# Side-chain swaps in a minibinder against a transporter-associated domain

Target, a transporter-associated domain-containing protein from Verrucomicrobiota (possibly a single domain of it): MDNIMAELVGDIHDEFDEEEETDFLRINQEEFVVEGGLSLNELSDHEPAIDLESGEVSTIGGYIVQQLGHLPDPGEKIEVEGFEAIVTSTDGRRIEQLRFVKLPEEVQEDHEVEAS

Starting design, a 73-residue minibinder: HNHANLPPAERAAERRRRRERRKRRNRRYIPVIYERIAEIRAANGGGPLPEKDAADVRYNYSLIAKFKWEIAQ

Structure prediction before any mutation:
């Protein structure tokens, strides 16, 4: 009858660790999926090749909307820092989820002219 | 800012809401992973996958299994 006692049986683990882990999911060496609410700093912690800053937005979903100038539909794509960012889900107001696919690294069209 | 100051019952309720949020995220991940597996297989056209692609498919199935298990908890 006194539910206060049951309320003291809590998790002994730190609750924030699991949320951060599931906001970034690598699906192979070149692709990962992120929640739109993942911070730009946290994104760069997971993928250092992406180093984005904006004074107006702090999340990757917000950054993409800012770059596009509108809320994209699922399936829309934008190039970000050597990746193709594909919007996979929205909730009508914000991007919920994005898939990032690493583009081929830019090679210098260079002095070494092969017999091509 | 005051998560540590919440009463125990509200801390438990918040953990439940976070678990439910994680389940919803996992449910969103699974279709994307299946879509990637289908893309790999379609590009191969049938037959045995090259080892690089086979390794990606195995890893992706392990992610799906992990997420399905977590959703069921």
């Amino acid at each position: 009858m006194d539910n206060i006692m049951a309320e003291l049986v809590g998790d002994i683990h730190d609750e924030f660790d699991e949320e951060e882990e599931t906001d970034f999911l690598r699906i192979n060496q070149e692709e990962f999926v992120v929640e739109g609410g993942l911070s730009l700093n946290e994104l760069s912690d997971h993928e250092p090749a992406i180093d984005l800053e904006s004074g107006e937005v702090s999340t990757i979903g917000g950054y993409i909307v800012q770059q596009l100038g509108h809320l994209p539909d699922p399936g829309e794509k934008i190039e970000v820092e050597g990746f193709e960012a594909i919007v996979t889900s929205t909730d009508g107001r914000r991007i919920e989820q994005l898939r990032f696919v690493k583009l081929p690294e830019e090679v210098q069209e260079d002095h070494e002219v092969e017999a091509s | 800012h005051n998560h540590a100051n919440l009463p125990p019952a509200e801390r438990a309720a918040e953990r439940r809401r976070r678990r439910e949020r994680r389940k919803r995220r996992n449910r969103r991940y699974i279709p994307v992973i299946y879509e990637r597996i289908a893309e790999i297989r379609a590009a191969n056209g049938g037959g045995p996958l090259p080892e690089k692609d086979a390794a990606d498919v195995r890893y992706n199935y392990s992610l799906i299994a992990k997420f399905k298990w977590e959703i069921a908890q």

The site lay mostly on the target's β-strands. Hydrophobic L25, I27 and V33 sat among acidic residues, including D23, E31, E35 and E96, with basic R99 nearby. The binder approached this surface with two helices.

All structures here were predicted, and every effect on binding is a computational judgment of the modelled interface, not a measurement. Each round was compared with the baseline, the best design up to that point.

## Round 1: A42E

Binder A42, in the first helix, had no lasting contact with the target. Swapping it for glutamate left predicted affinity essentially unchanged, and the baseline stood. The glutamate found no partner either, so its charge probably lay too far away to matter.

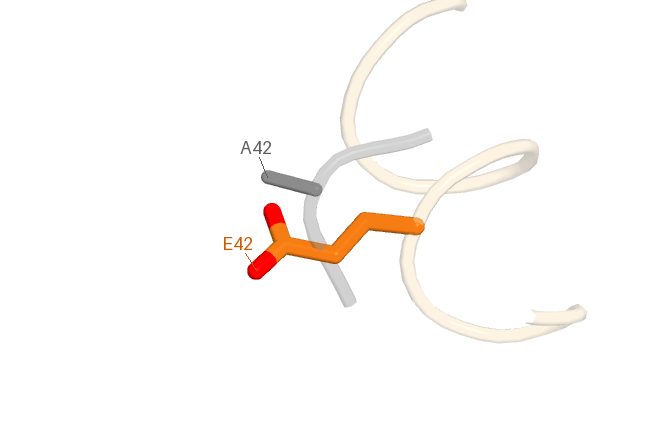
A42E, with no target residue near enough to draw; close-ups show old side chains in gray, new ones in orange and target residues in blue. In every panel, a dashed line is a polar contact in that particular model; the text goes by what most predictions agree on, which may be fewer bonds.

## Round 2: R28H+V32S

In the binder's first helix, R28 formed salt bridges with target E35 and E96, while V32 grazed target V33, Q97 and R99. The calculation disfavored the pair, which was dropped. The variant could not be placed reliably. Histidine is shorter than arginine and mostly neutral, and serine gives up valine's hydrophobic surface, so either swap could have been responsible.

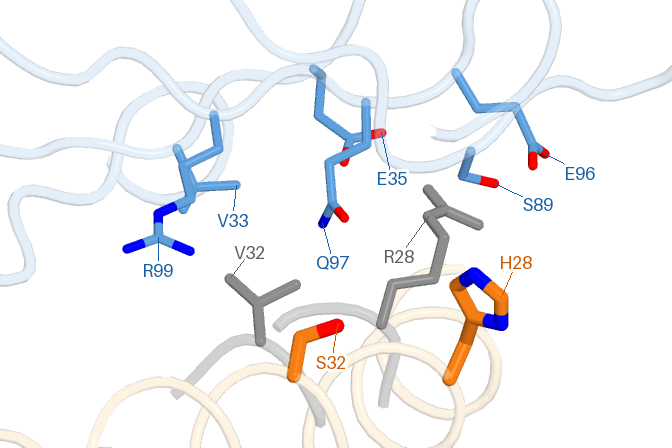
R28H+V32S laid onto the earlier pose, with target V33, E35, S89, E96, Q97 and R99.

## Round 3: E35Q

The binder's own E35, also in the first helix, had no steady partner. With glutamine there, the design was more likely to bind, by the model, and became the baseline. The new residue only brushed target R99, which hardly explains the gain. Removing a negative charge near a largely acidic surface may have helped.

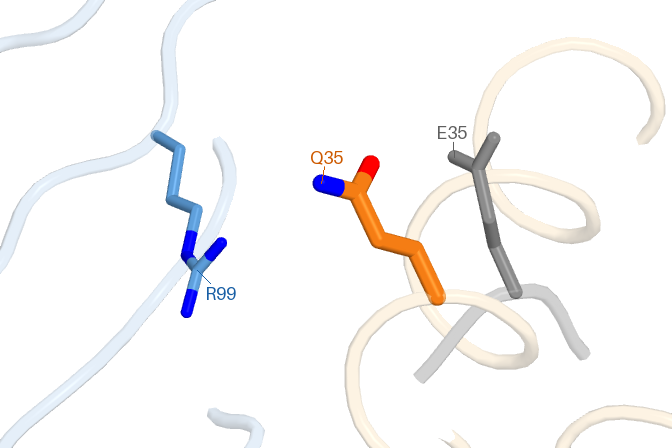
E35Q on the binder, with target R99.

## Round 4: V32Q

Binder V32 still sat at the edge of contact with target V33, Q97 and R99. Predicted affinity fell sharply with glutamine, and the swap was discarded. No dependable pose emerged. Light as its contacts looked, valine perhaps occupied a space ill suited to a longer, polar side chain.

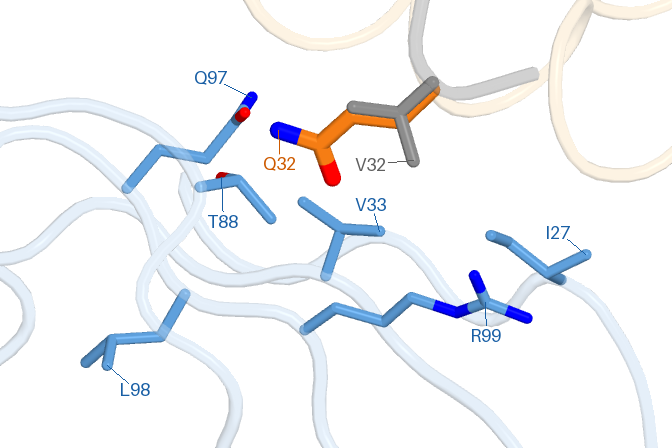
V32Q laid onto the earlier pose, with target I27, V33, T88, Q97, L98 and R99.

## Round 5: F67Y

F67, in the binder's second helix, rested against target L25. Tyrosine was strongly disfavored by the calculation, so phenylalanine stayed. The binder's placement became uncertain. Tyrosine adds only a hydroxyl, which suggests that this hydrophobic contact had no room or hydrogen-bonding partner for one.

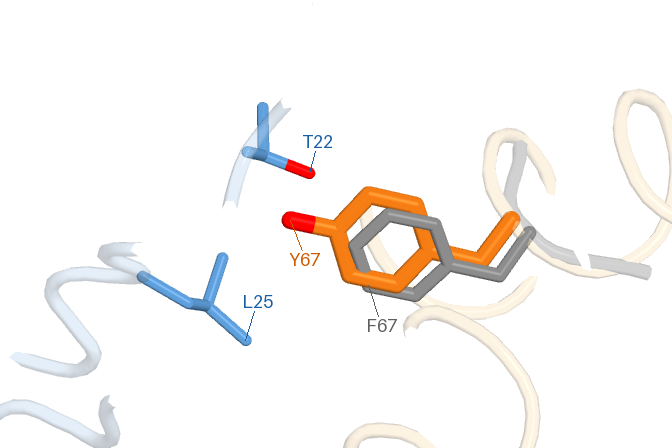
F67Y laid onto the earlier pose, with target T22 and L25.

## Round 6: F67M+E70V

Here binder F67, the partner of target L25, changed together with E70, a second-helix residue without regular target contacts. The model rated the variant less likely to bind, and neither swap was kept. It gave no trustworthy pose. Losing the ring was a plausible cause, but this round could not separate the two changes.

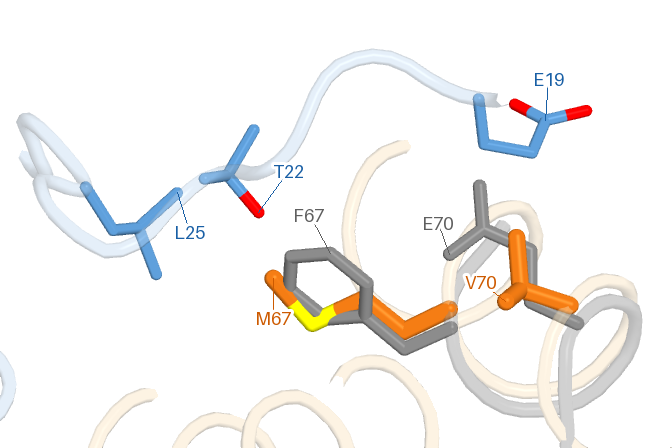
F67M+E70V laid onto the earlier pose, with target E19, T22 and L25.

## Round 7: R36E

R36, in the binder's first helix, lay against target I27 and E31 and formed a salt bridge with the latter, though it was also near the like-charged target R99. Reversing its charge lowered predicted affinity steeply, and arginine was retained. The complex was no longer modelled with confidence. Attraction to target E31 presumably became repulsion, outweighing any benefit near R99.

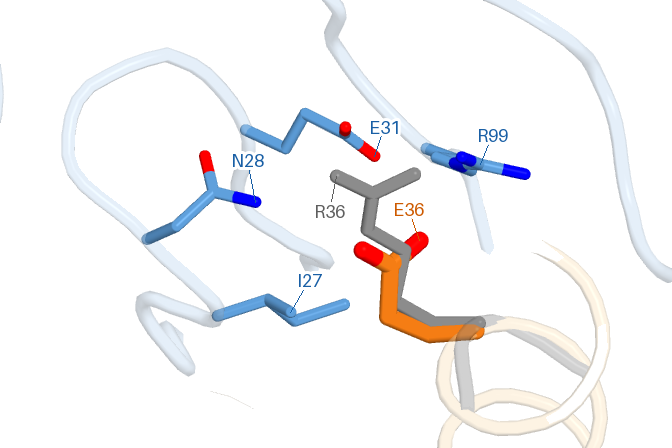
R36E laid onto the earlier pose, with target I27, N28, E31 and R99.

## Round 8: Y29W

Y29, in the binder's first helix, hydrogen-bonded to the backbone of target T22 and nestled against target T22, L25 and V33. Tryptophan was disfavored by the calculation and set aside. The pose was too uncertain to read, but a bulkier ring without the hydroxyl would probably struggle to reproduce that mix of packing and hydrogen bonding.

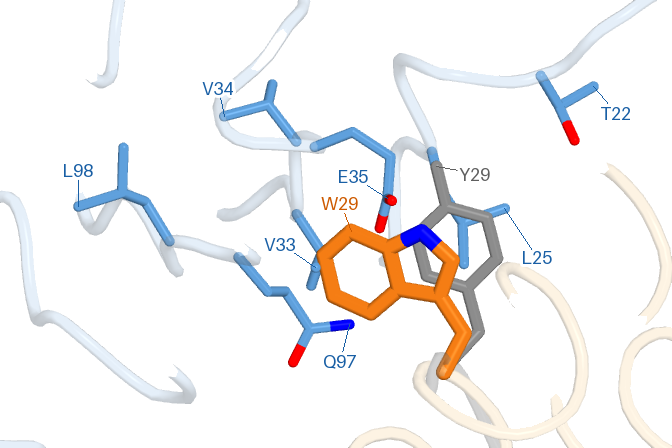
Y29W laid onto the earlier pose, with target T22, L25, V33, V34, E35, Q97 and L98.

## Round 9: F67M

Methionine now replaced binder F67, beside target L25, with E70 left alone. Predicted affinity dropped a long way, and the baseline held. Again there was no reliable placement. This swap was thus sufficient for a loss, and E70V may have softened it in round 6. Taken with the tyrosine result, the position appeared to need a rigid, wholly nonpolar ring.

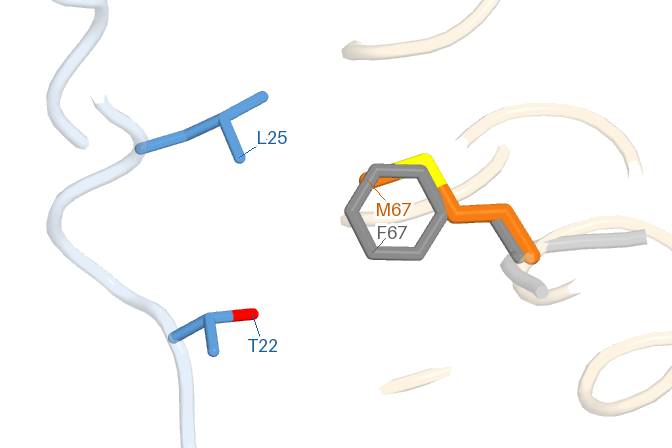
F67M laid onto the earlier pose, with target T22 and L25.

## Round 10: D56E

D56, in the binder's second helix, only just reached target N28 in the baseline. The calculation strongly favored glutamate, and the swap was carried forward. Binder E56 hydrogen-bonded to target N28 and settled against it. Since the charge was unchanged, the likely explanation was reach: an extra methylene brought the carboxylate within bonding distance of the amide.

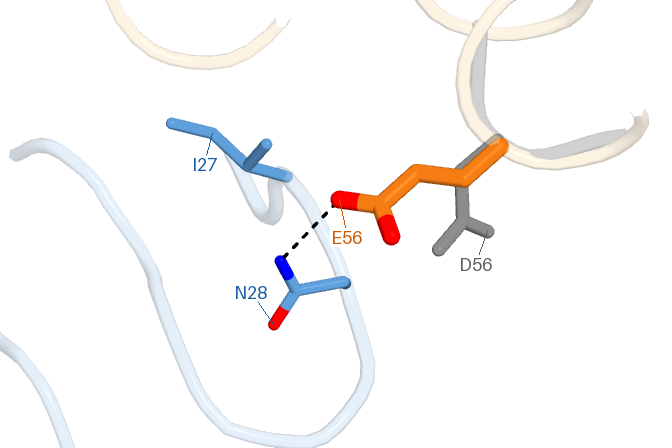
D56E, with the old binder laid onto the new pose, and target I27 and N28.

## Round 11: R28I

Besides its salt bridges to target E35 and E96, binder R28 now lay along target E96 and Q97, with a backbone hydrogen bond to Q97. Isoleucine made the design much less likely to bind, by the model, and was rejected. No clear pose remained. A short, branched hydrocarbon cannot pair with carboxylates, so the loss probably reflected the missing charge and length.

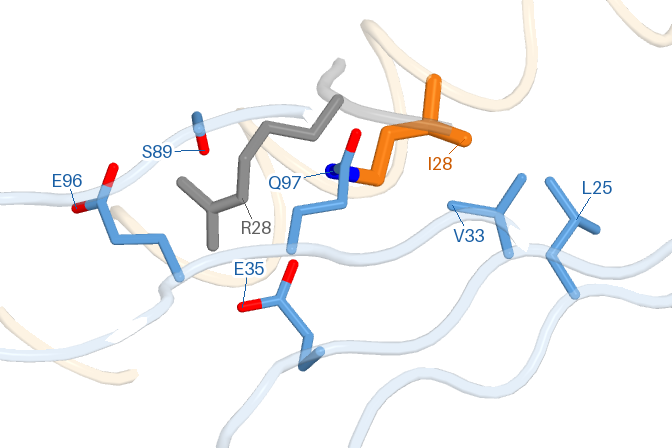
R28I, with target L25, V33, E35, S89, E96 and Q97.

## Round 12: R22K

R22, in the binder's first helix, had formed a salt bridge with target E18 at the start, but by now merely skimmed target D17. Lysine made no real difference to predicted affinity and was not adopted. It held no persistent contact, suggesting that little was at stake here, although this swap did preserve the charge.

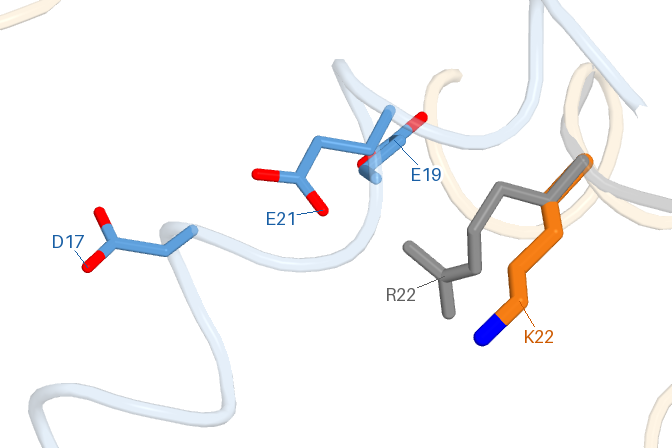
R22K, with target D17, E19 and E21.

## Round 13: I33L+N60L

Binder I33, in the first helix, leaned on target L25, while binder N60, in the second, lightly touched target I27. Predicted affinity rose with leucine at both positions, giving a new baseline.

The pose shifted. Binder L33 met both L25 and I27 of the target, binder L60 still only grazed I27, and binder R36 lost its contact with I27. Better coverage of the hydrophobic patch was a reasonable explanation, as was leucine's preference for helices, but neither swap could be credited individually.

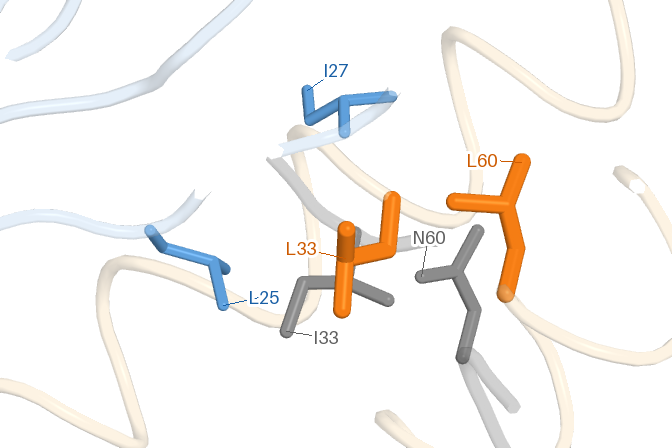
I33L+N60L, with target L25 and I27.

## Round 14: P8V+V32I

Binder P8, early in the first helix, had no sustained target contact, whereas binder V32 now fitted against target V33, T88 and R99. The combination was disfavored by the calculation and left behind. Binder V8 remained unengaged, and in a shifted pose I32 kept target V33 and T88 but lost R99. The extra bulk may have displaced the helix, though an indirect effect of removing proline could not be excluded.

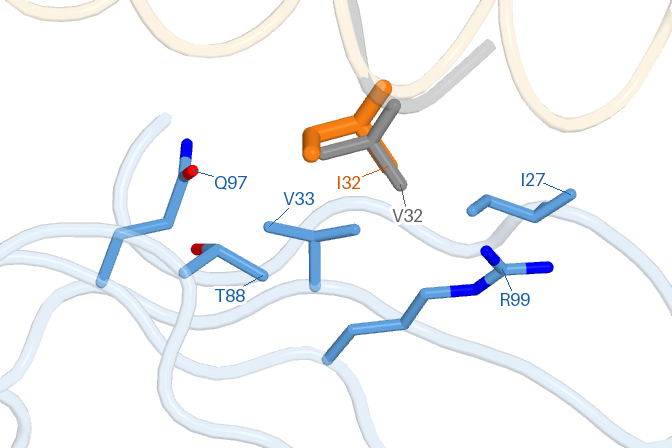
V32I, one swap of the pair, with target I27, V33, T88, Q97 and R99.

## Round 15: Y29W

Tryptophan was tried again on the updated baseline, where binder Y29 bonded to the backbone of target T22 and contacted target L25 and V33. By the model, binding became less likely, so tyrosine stayed.

This time the contacts could be read. Binder W29 touched target D23, F24, L25 and Q97 and hydrogen-bonded to target E35, but gave up T22 and V33. Binder R21 and R22 gained contacts with target D23 and E20, respectively, while binder R25 stopped resting on T22. The new interactions apparently did not repay the loss of tyrosine's specific fit.

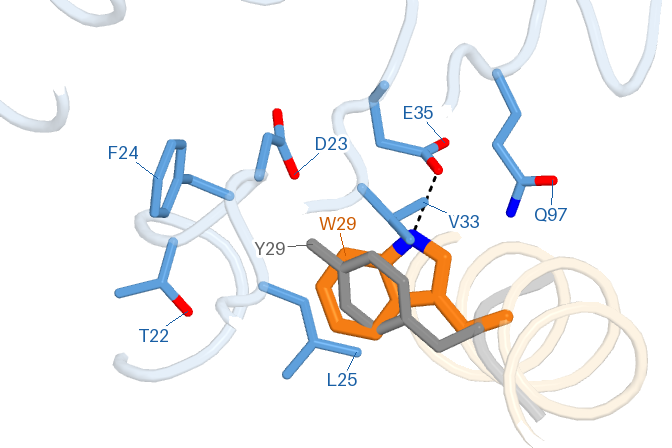
Y29W, with target T22, D23, F24, L25, V33, E35 and Q97.

## Round 16: R18M+R28P

Both swaps lay in the binder's first helix, where R18 had no steady partner and R28 engaged target E35, E96 and Q97. Predicted affinity fell heavily, and the baseline was kept. The variant had no convincing pose. Proline would remove the salt bridges and probably distort the helix, consistent with the other losses at position 28, although R18M was never tested separately.

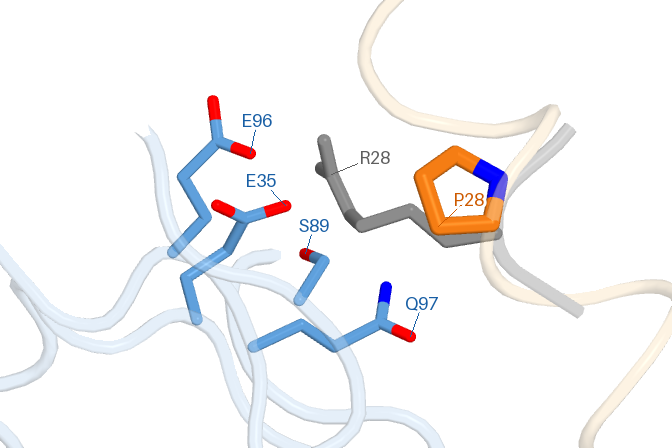
R28P, one swap of the pair, with target E35, S89, E96 and Q97.

## Round 17: V32A

Binder V32, seated against target V33, T88 and R99, was trimmed to alanine. The calculation strongly disfavored this, and valine remained. Alanine kept only a faint contact with target V33; the pose moved, and binder R36 regained target I27. Alanine presumably underfilled the space. Alongside the glutamine result, this pointed to a requirement for a compact hydrophobic group of about valine's size.

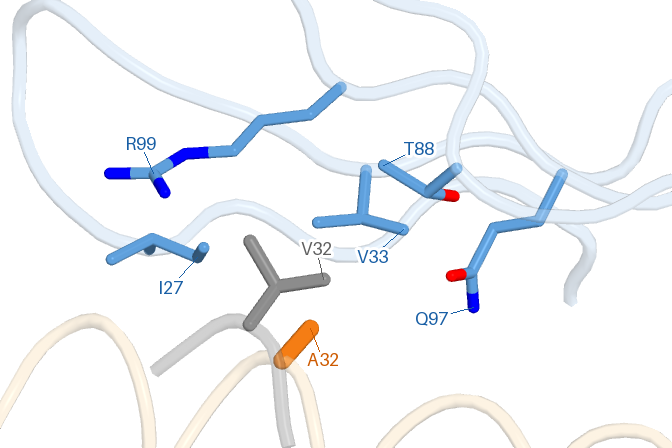
V32A, with target I27, V33, T88, Q97 and R99.

## Round 18: R22A

Binder R22, still in marginal contact with target D17, was replaced with alanine. The design was about as likely to bind as before, by the model, and the baseline did not change. Alanine had no stable contact, but the pose shifted and binder R21 formed a salt bridge with target D23. Position 22 therefore seemed dispensable, perhaps partly because a neighboring arginine could compensate.

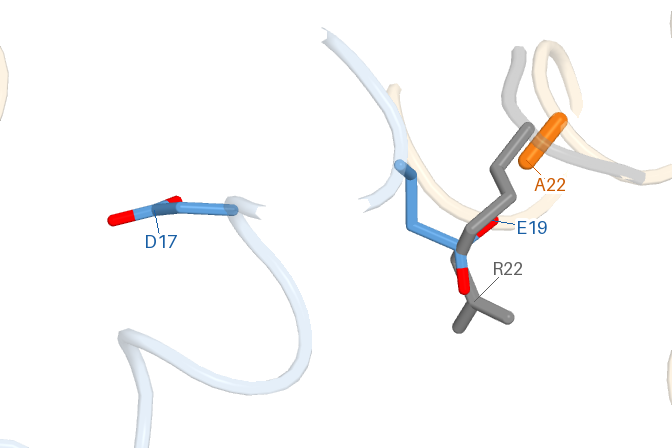
R22A, with target D17 and E19.

## The resulting design

The best design was the baseline from round 13, carrying I33L+E35Q+D56E+N60L. Its predicted affinity was far above that of the start, and its interface was modelled with confidence.

Final sequence: HNHANLPPAERAAERRRRRERRKRRNRRYIPVLYQRIAEIRAANGGGPLPEKDAAEVRYLYSLIAKFKWEIAQ

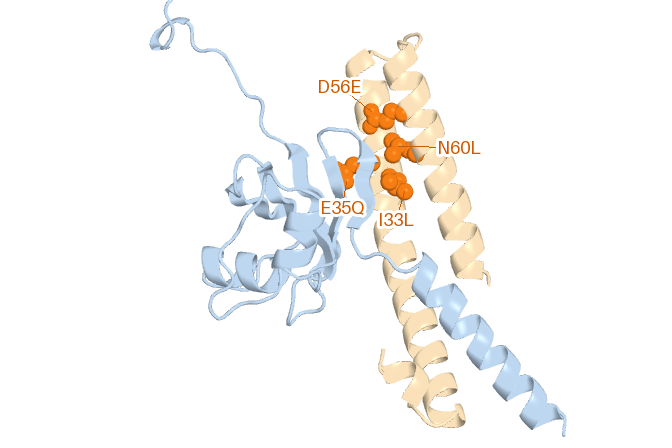
The final complex, with the target in pale blue, the binder in pale orange and side chains that differ from the start as orange spheres.

## What this target wants

The predictions favored close-fitting hydrophobic side chains over the target's strands: on the binder, phenylalanine at 67 against target L25, valine at 32 against target V33, T88 and R99, and tyrosine at 29, which also bonded to the backbone of target T22. Leucines at binder positions 33 and 60 were favored as a pair.

Around that center, the calculation preferred long polar side chains able to reach their partners: binder R28 for target E35 and E96, binder R36 for target E31, and binder E56 for target N28. Neutral glutamine was preferred to glutamate at binder position 35. Binder R19, R25, E39, Y59 and L63 also made contacts but were never varied, while positions 22 and 42 tolerated the swaps tried.

The predictions argued against removing or reversing the charges at binder positions 28 and 36, shrinking position 32 or making it polar, and assuming that a similar residue could stand in for Y29 or F67.